# Design review: a nanobody against a rhodanese domain-containing protein from Hoeflea

The target was a rhodanese domain-containing protein from Hoeflea; the sequence shown may be one domain of it. Domains of this family are best known for sulfur-transfer chemistry. The binder was a nanobody, a single antibody domain that makes most of its contacts through three loops, CDR1 to CDR3. Every structure and every verdict below came from computation; nothing was measured in a laboratory.

Target sequence: MSQNHNQTSISPVDLANEPDRWIVIDVRKPTARLASGLAMPGAVWRHPFDAANWADAYRGMRVAVCCVHGHEVSQAVRGFMADTGIEAVIVEGGFEAWKAAGLPVTPVERADV

Starting binder sequence: DVQLVESGGGLVQAGGSLRVSCAASGRTDSIYVDGWFRQAPGKEREFVAAIDASGRSTYYADSVKGRFTISRDSAKNTVYLQMNSLKPEDTAVYYCAAEVADSSSSSRRGSSQIYWGQGTQVTVSS

Modelled complex:
């Protein structure tokens, strides 16, 4: 198994195969998350524009950050976390790629239990 | 914790306009997103529109873009859905939803809960 010390992303399949090694943070805008109605099981939602207030709770953890498509929002949140010393990667292709891979989803109203 | 009451539904002719309202009470300062959903007879509930707590971020289903506008009056704890150019296929019960988050940002698990209103009937006749 290769090890990537500069890893900035993880595929949905690789993330699903390592469920205990990552804290998954859903950073989709609340309007997009509500519109989808679905989330990754076990993912914690955090407001992407409020990372300065919540990111510190994840020090010492390995974090996978997921937005809708794995683009600007998750890149910005990951970058902020990395700049403050938190190990963070983007979920490649975001929540849409997770769904497209046929991986499990849960209704938003039960995602945080 | 949060109670939502919709109002303003009714019967309107195709091409007409209608505004529905969603008044929130309870822990309204903990709401970070509101939305409108609708359910027609024999169909699954579908997303219509959402607005964040600030009122600056909105999102619309493709079927209503350009015709519907979601807005917020924070002083009244009320969210509106202005529906213009109505079509018979817009006929449905319209539900308001609000998502409330745990106020503590120090929790690694976080939590949220969605509250629903009772619904208001909108009927568009041709």
């Amino acid at each position: 198994m290769s090890q990537n010390h500069n890893q900035t992303s993880i595929s949905p399949v690789d993330l699903a195969n390592e469920p205990d090694r990552w804290i998954v943070i859903d950073v989709r805008k609340p309007t997009a998350r509500l519109a989808s109605g679905l989330a990754m099981p076990g993912a914690v939602w955090r407001h992407p524009f409020d990372a300065a207030n919540w990111a510190d709770a994840y020090r010492g953890m390995r974090v996978a950050v997921c937005c809708v498509h794995g683009h600007e929002v998750s890149q910005a949140v990951r970058g902020f976390m990395a700049d403050t010393g938190i190990e963070a990667v983007i979920v490649e292709g975001g929540f849409e790629a997770w769904k497209a891979a046929g991986l499990p989803v849960t209704p938003v109203e039960r995602a945080d239990v | 914790d949060v109670q939502l009451v919709e109002s303003g539904g009714g019967l309107v002719q195709a091409g007409g306009s209608l505004r529905v309202s969603c008044a929130a009470s309870g822990r309204t300062d903990s709401i970070y997103v509101d939305g409108w959903f609708r359910q027609a007879p024999g169909k699954e509930r579908e997303f219509v529109a959402a607005i964040d707590a600030s009122g600056r971020s909105t999102y619309y289903a493709d079927s209503v873009k350009g015709r519907f506008t979601i807005s917020r009056d924070s002083a009244k704890n009320t969210v509106y859905l202005q529906m213009n150019s109505l079509k018979p296929e817009d006929t449905a019960v319209y539900y308001c939803a609000a998502e409330v988050a745990d106020s503590s940002s120090s929790s690694r698990r976080g939590s949220s809960q969605i509250y629903w209103g009772q619904g208001t009937q909108v009927t568009v006749s041709s």

Residues are numbered sequentially along each chain, not by an antibody scheme.

The target site combined a helical face (P30, T31, R33, L34, A35, then N53, W54, A57, Y58) with loops carrying K29, V44 to H47, M61, E109, D112 and neighbors. It offered nonpolar patches, an exposed aromatic ring at W45, and charges of both signs. In the starting model, binder Y32 and V33 (CDR1) packed against this surface, A50 and Y59 (CDR2) sat over T31, and CDR3 supplied a salt bridge from E99 to target R33. Each variant below is compared with the reference, meaning the best design so far.

## 1. S to T at position 112

Position 112 lies late in CDR3. In the starting design, S112 made only light contact with the target's R33 and E109. The swap to T was predicted to be beneficial, and it became the reference. T112 still touched those residues lightly and also reached V108, while binder Y32 gained a hydrogen bond to R33. The likely reason is the extra methyl group, which adds nonpolar surface without giving up the hydroxyl.

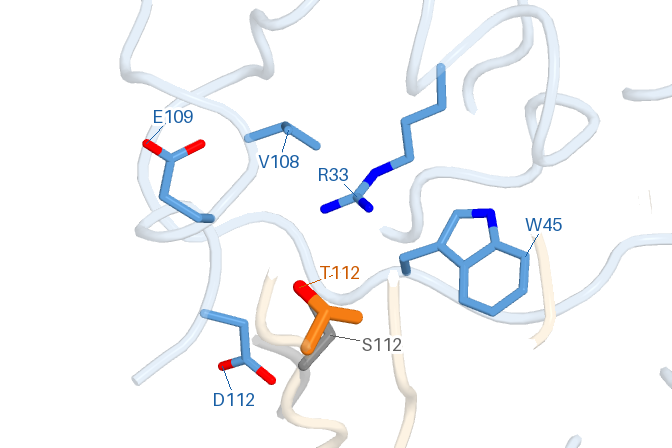
S to T at position 112, with the old side chain gray, the new one orange and target residues R33, W45, V108, E109 and D112 blue. Only one of the repeated predictions is pictured each time, with dashes for its possible hydrogen bonds; the discussion ignores those that don't recur across predictions.

## 2. Y to E at position 32

In CDR1, Y32 packed on the target's P30 and W45 and hydrogen-bonded to R33. This swap replaced the aromatic ring with a shorter, negatively charged chain. It was predicted to destabilize the complex, so the reference stood. E32 kept only the W45 packing, and binder R108 lost a hydrogen bond to the backbone of R59. In this background, the acid probably did not make up for the contacts the tyrosine had supplied.

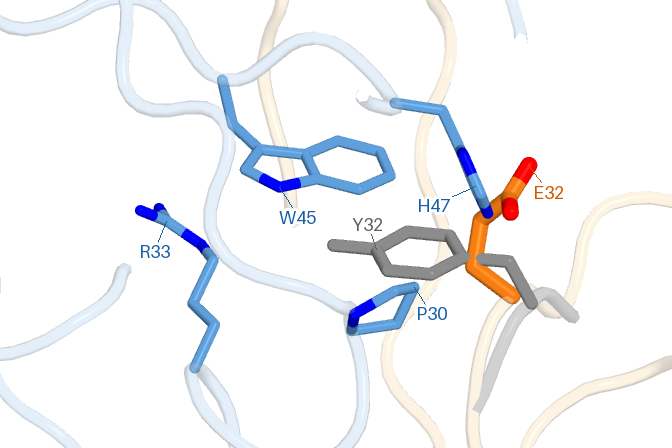
Y to E at position 32, shown with target residues P30, R33, W45 and H47.

## 3. Y to F at 32, S to N at 105, G to E at 110, I to G at 114

Four swaps came together. Y32 had the contacts just described, S105 packed on the target's N53, G110 lightly touched V44 and D112, and I114 packed on V108 and E109. The set was predicted to be strongly deleterious, and the reference was kept. The model could not place this binder with confidence, so there were no new contacts to read. Removing the whole side chain at 114 may have contributed, but no single swap can be blamed.

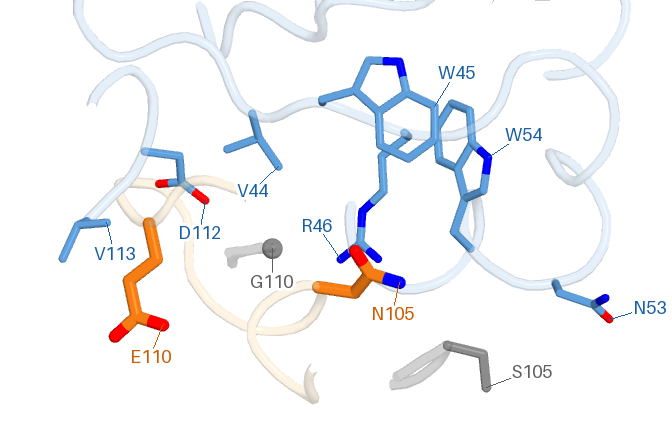
S to N at position 105 and G to E at position 110, laid onto the earlier design's pose, with target residues V44, W45, R46, N53, W54, D112 and V113.

## 4. R to P at position 109

R109, in the middle of CDR3, only brushed the target's V44 and R46. The variant put a rigid, uncharged proline there. The prediction was deleterious, and the reference did not change. P109 touched the same two residues, but losses appeared elsewhere: Y32's hydrogen bond to R33, the S104 backbone hydrogen bond to R46, and S105's packing on N53. T112 gained a hydrogen bond to R33. Proline's restricted backbone may have disturbed the loop around it.

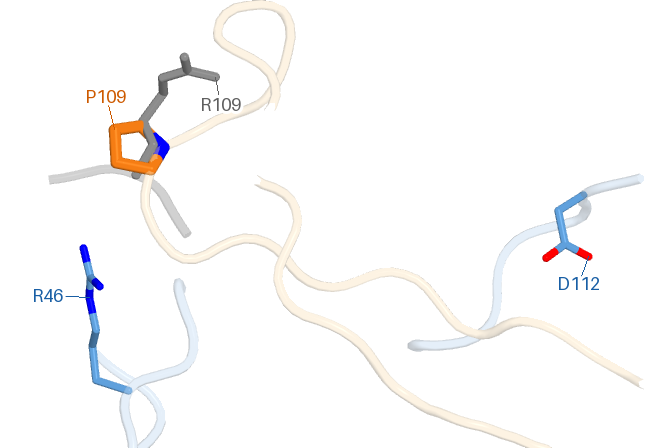
R to P at position 109, shown with target residues R46 and D112.

## 5. Y to E at 32, R to P at 108, G to A at 110, S to R at 111

This variant brought back E32 alongside three CDR3 swaps. R108 had packed on the target's A57, Y58 and M61, with side-chain hydrogen bonds to the backbone of A57 and R59 and a backbone hydrogen bond to Y58. G110 and S111 made only light contacts, both including D112. Together the four swaps were predicted to stabilize the complex, and all were carried into the new reference.

P108 kept the backbone hydrogen bond and the packing on Y58 and M61. A110 packed on R46, R111 packed on D112, and both A101 and T112 now packed on W45. Opposite charges at R111 and D112 plausibly helped, though the gain belongs to the set. E32 had looked unfavorable alone, so its value appears to depend on its surroundings.

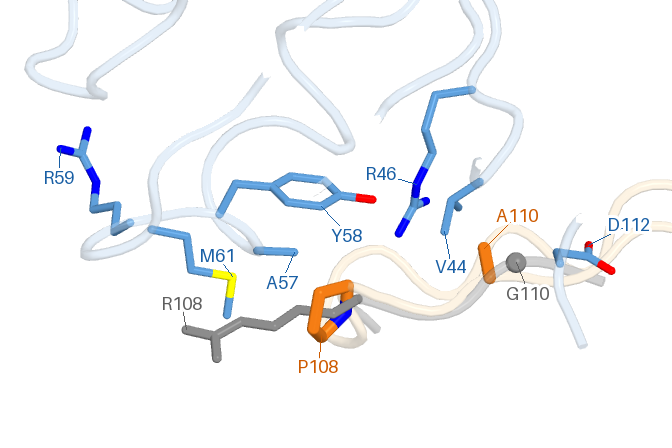
R to P at position 108 and G to A at position 110, shown with target residues V44, R46, A57, Y58, R59, M61 and D112.

## 6. E to Q at 99, R to H at 109, T to Q at 112, I to K at 114

All four swaps fell in CDR3. E99 held the salt bridge to the target's R33, and R109 lightly touched I23, G42 and V44. T112 packed on W45 with a backbone hydrogen bond to D112, and I114 packed on E109. A large destabilization was predicted, leaving the reference in place.

Q99 packed on L34 instead, H109 brushed W45 and R46, and Q112 hydrogen-bonded to R33. K114 formed a salt bridge with E109 and packed on L34. Contacts from A101, S107 and P108 disappeared. Losing the negative charge opposite R33 is a reasonable suspect, but the swaps were not separated.

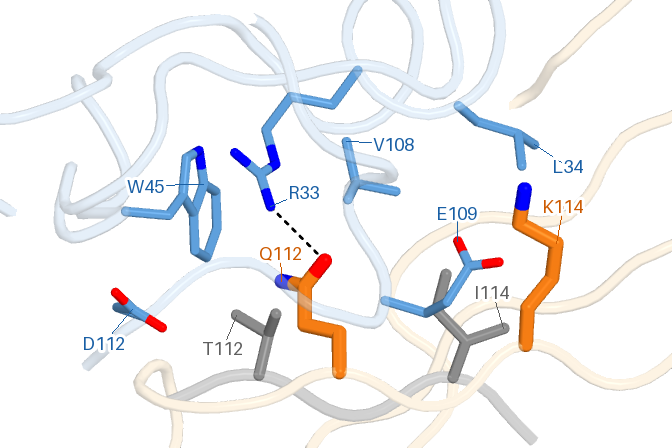
T to Q at position 112 and I to K at position 114, shown with target residues R33, L34, W45, V108, E109 and D112.

## 7. S to D at position 57

S57, in CDR2, hydrogen-bonded to the target's T31. The swap to D introduced a negative charge at the edge of the helical face. It was predicted to be beneficial and joined the reference. D57 kept the hydrogen bond to T31, and no other contact change was recorded, so the contacts alone do not explain the gain. One tentative reading is that the acid suits a surface that includes the positively charged K29.

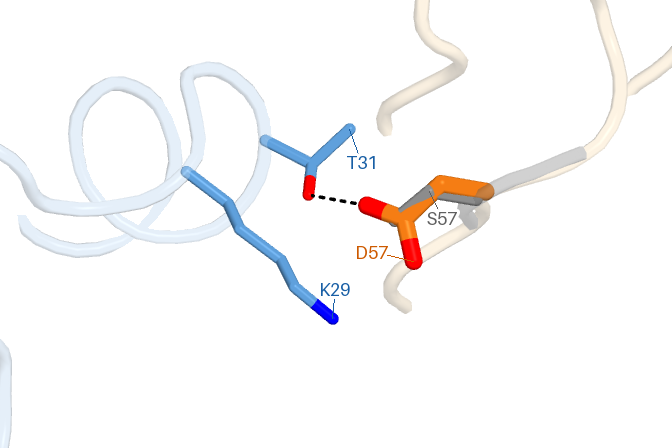
S to D at position 57, shown with target residues K29 and T31.

## 8. V to A at position 33

V33, in CDR1, packed on the target's P30, T31 and L34. Alanine offered a smaller nonpolar side chain. The swap was predicted to be neutral, and the reference was left as it was. A33 still packed on P30 and T31 but no longer on L34. E32 gained packing on P30 and E99 on R33, while T112 lost its W45 and D112 contacts and I114 lost E109. Binder R45 also came near target R110, which carries the same charge. The remaining nonpolar contact was probably enough to hold the position.

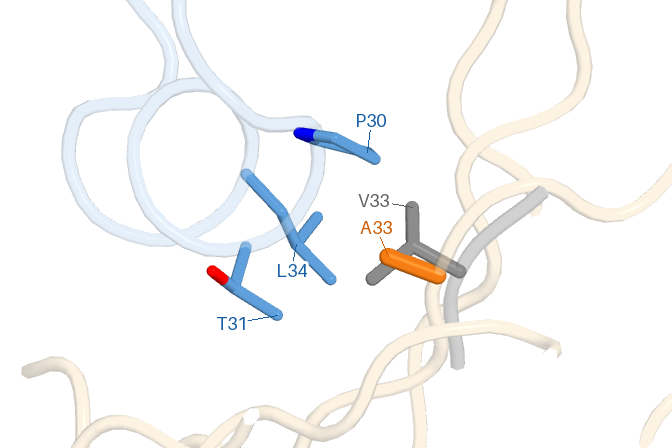
V to A at position 33, shown with target residues P30, T31 and L34.

## 9. A to M at 50, E to D at 99, P to Y at 108, I to L at 114

In the reference, A50 packed on the target's T31, E99 formed the salt bridge to R33, P108 contacted Y58 and M61, and I114 packed on E109. The combined variant was predicted to be strongly deleterious, so nothing was carried forward. No reliable placement emerged, and the new contacts are unknown. The added bulk of M50 may have been hard to fit against T31, but the four effects cannot be separated.

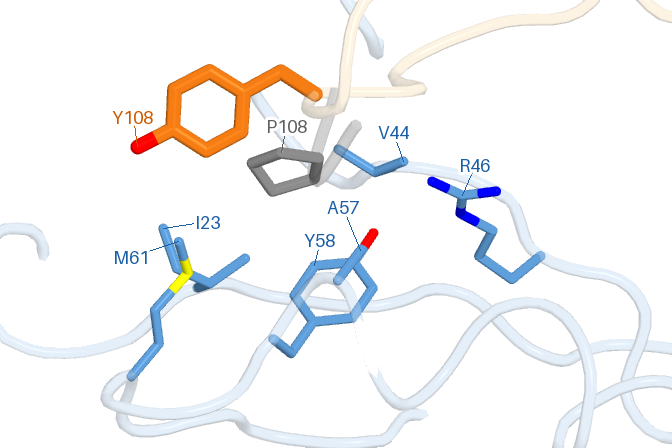
P to Y at position 108, laid onto the earlier design's pose, with target residues I23, V44, R46, A57, Y58 and M61.

## 10. Q to V at position 113

Q113, near the end of CDR3, had no steady contact with the target. Valine made it nonpolar. The change was predicted to be deleterious, and the reference remained. V113 did pack on the target's R110 and A111, R111 formed a salt bridge with E109, T112 hydrogen-bonded to R33, and I114 reached L34. In exchange, T112 lost its backbone hydrogen bond to D112 and I114 lost E109. The contacts do not clearly explain the result.

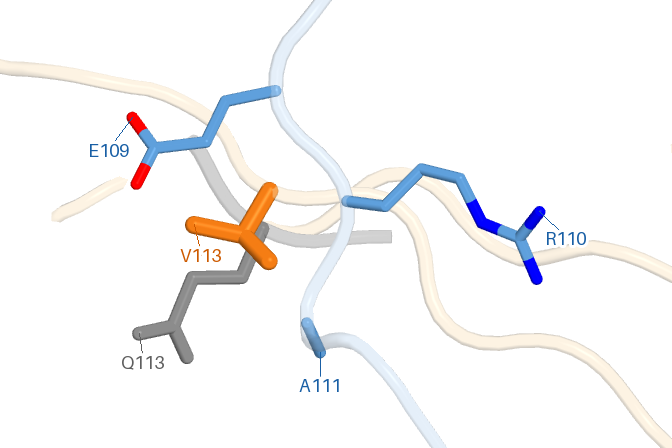
Q to V at position 113, shown with target residues E109, R110 and A111.

## 11. T to V at position 112

T112 packed on the target's W45 and made a backbone hydrogen bond to D112. Valine is similar in size but lacks the hydroxyl. This single swap was predicted to destabilize the complex strongly, and T112 stayed. V112 packed on R33 instead, both earlier contacts vanished, and I114 picked up V108. The likely problem is the loss of polarity, since the bulk barely changed.

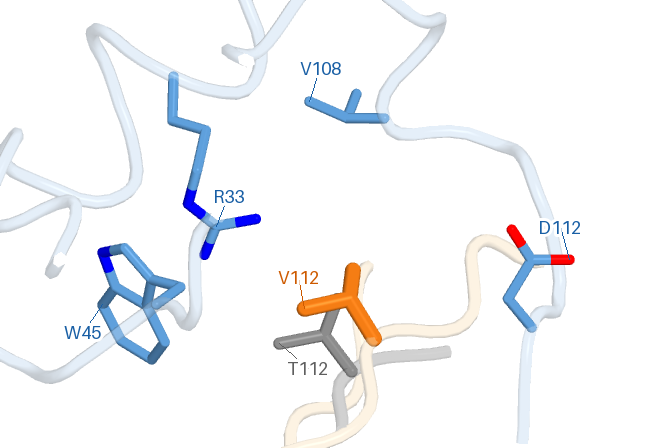
T to V at position 112, shown with target residues R33, W45, V108 and D112.

## 12. E to W at position 32

E32 packed on the target's W45. Tryptophan offered a large aromatic surface in its place. The prediction was strongly deleterious, and E32 was retained. W32 packed on both P30 and W45, while T112 lost its backbone hydrogen bond to D112. More packing at this position evidently did not bring a better prediction; in this background, removing the negative charge near R33 may have cost more.

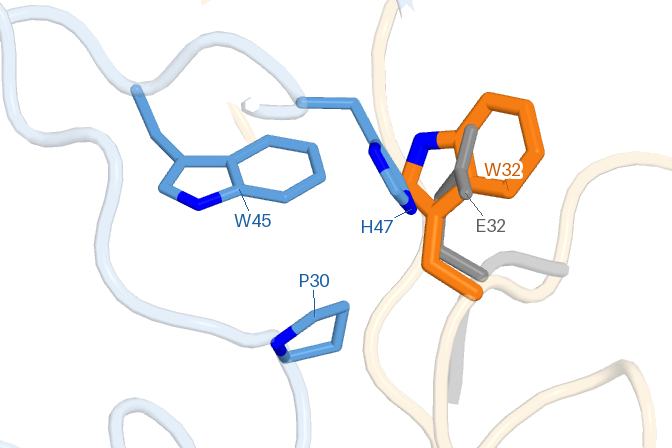
E to W at position 32, shown with target residues P30, W45 and H47.

## 13. E to Y at 32, R to F at 109, A to G at 110, Q to I at 113

This set returned Y to position 32 and G to position 110, with nonpolar residues at 109 and 113. E32 had packed on the target's W45, R109 and A110 had made light loop contacts, and Q113 had made none that lasted. The combination was predicted to be deleterious, and the reference held.

Y32 packed on P30 and W45, F109 brushed I23, V44 and R46, G110 touched V44 and R46, and I113 packed on R110 and A111. R111 gained a salt bridge with E109 and Y59 packed on T31, but T112 lost D112 and I114 lost E109. R45 again sat near the like-charged R110. Nonpolar character at 113 may be part of the cost, as with valine there.

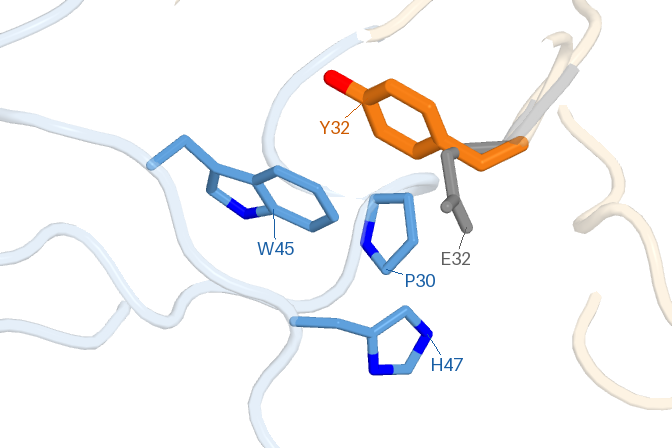
E to Y at position 32, shown with target residues P30, W45 and H47.

## 14. E to Y at 32, R to T at 111, T to S at 112, Q to E at 113

E32 packed on the target's W45, R111 on D112, and T112 on W45 with its backbone hydrogen bond to D112; Q113 had no steady contact. Together these swaps were predicted to be strongly deleterious, so none was adopted. Y32 kept W45, but T111 lost target contact, S112 only grazed R33, and E113 added nothing. I114 gained V108. Losing the positive charge opposite D112 is a plausible contributor, not an isolated cause.

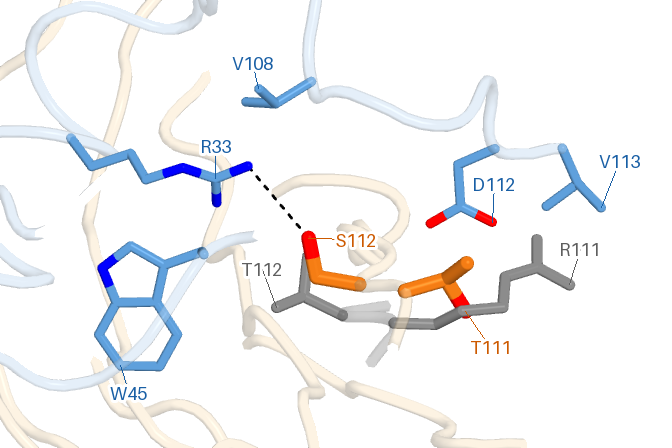
T to S at position 112 and R to T at position 111, shown with target residues R33, W45, V108, D112 and V113.

## 15. E to L at position 32

Leucine replaced the acid that packed on the target's W45 with a nonpolar chain. It was predicted to destabilize the complex, and the reference kept E32. L32 still packed on W45, and I114 gained V108, but T112 lost its own packing on W45. As with tryptophan, the missing negative charge is a likely factor.

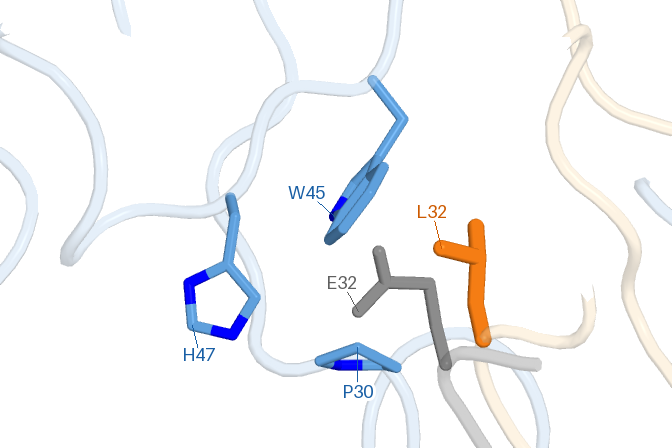
E to L at position 32, shown with target residues P30, W45 and H47.

## 16. E to F at 32, G to L at 35, S to F at 105, A to I at 110

Each swap introduced a larger nonpolar group or removed a polar one. E32 packed on the target's W45, G35 lightly touched L34, S105 hydrogen-bonded to the backbone of N53, and A110 brushed V44, W45, R46 and D112. The set was predicted to be strongly deleterious, and the reference was unchanged. The binder could not be placed reliably. Phenylalanine at 105 cannot supply the serine's side-chain hydrogen bond, which may have hurt, though the swaps remain entangled.

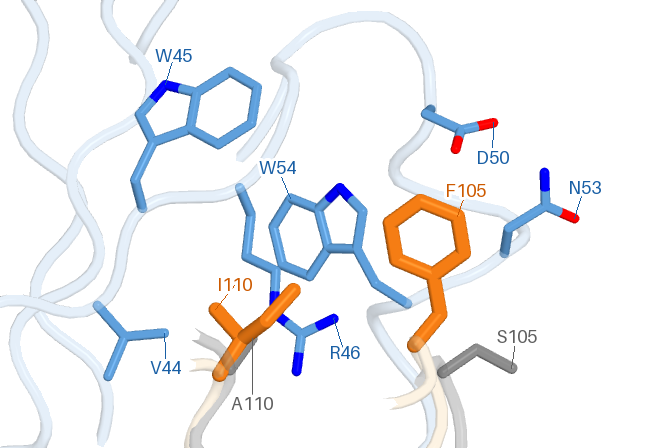
A to I at position 110 and S to F at position 105, shown with target residues V44, W45, R46, D50, N53 and W54.

## 17. G to E at position 35

G35, in CDR1, lightly touched the target's L34. Glutamate added both size and charge. Alone, it was predicted to be strongly deleterious, and G35 was kept. The model gave no dependable pose, so replacement contacts cannot be described. A bulky, charged side chain probably suits poorly a spot that held only glycine beside a nonpolar residue.

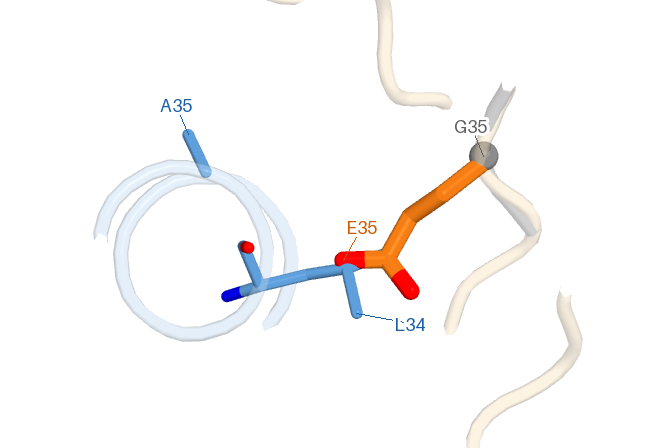
G to E at position 35, laid onto the earlier design's pose, with target residues L34 and A35.

## The best design and what this target wants

The best design was the reference set by variant 7. It carried E32, D57, P108, A110, R111 and T112, and was predicted to be a large improvement over the start.

Final binder sequence: DVQLVESGGGLVQAGGSLRVSCAASGRTDSIEVDGWFRQAPGKEREFVAAIDASGRDTYYADSVKGRFTISRDSAKNTVYLQMNSLKPEDTAVYYCAAEVADSSSSSPRARTQIYWGQGTQVTVSS

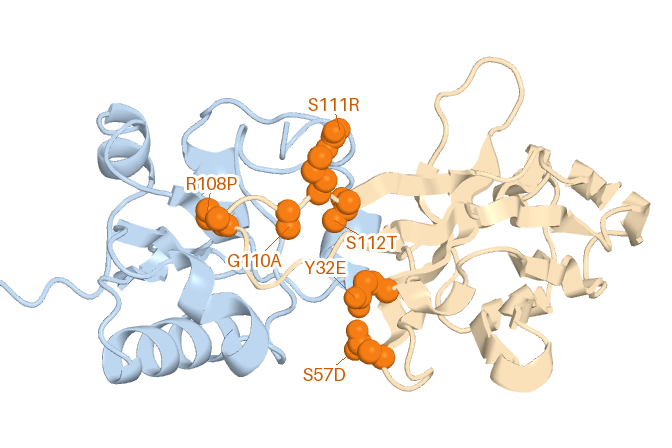
The whole final complex, with the target pale blue, the binder pale orange and the side chains that differ from the start as orange spheres.

The predictions favored a small nonpolar residue at binder position 33, against the target's P30 and T31; V and A scored alike. They favored glycine at 35, where glutamate alone was strongly unfavorable. At 57, an acid that keeps the hydrogen bond to T31 was preferred over serine.

Position 32 depended on context. Tyrosine beat glutamate in the early background, but once the CDR3 swaps were in place, glutamate beat tryptophan and leucine. Extra aromatic surface over W45 should therefore not be assumed to help.

In CDR3, threonine at 112 was the clearest preference: it beat serine in the early background and valine later, which suggests a need for modest size together with a hydroxyl. Glutamine at 113 was preferred over valine even though it made no steady contact. Arginine at 109 was preferred over proline.

Other lessons are less certain because the swaps came together. Keeping E99 opposite R33, R111 opposite D112, S105 near N53 and I114 near E109 is consistent with every result, but none was tested alone. P108 and A110 arrived within a successful set and were not isolated either. The predictions advise against adding bulk at 35, removing polarity at 112, or judging a swap only by the number of contacts it gains.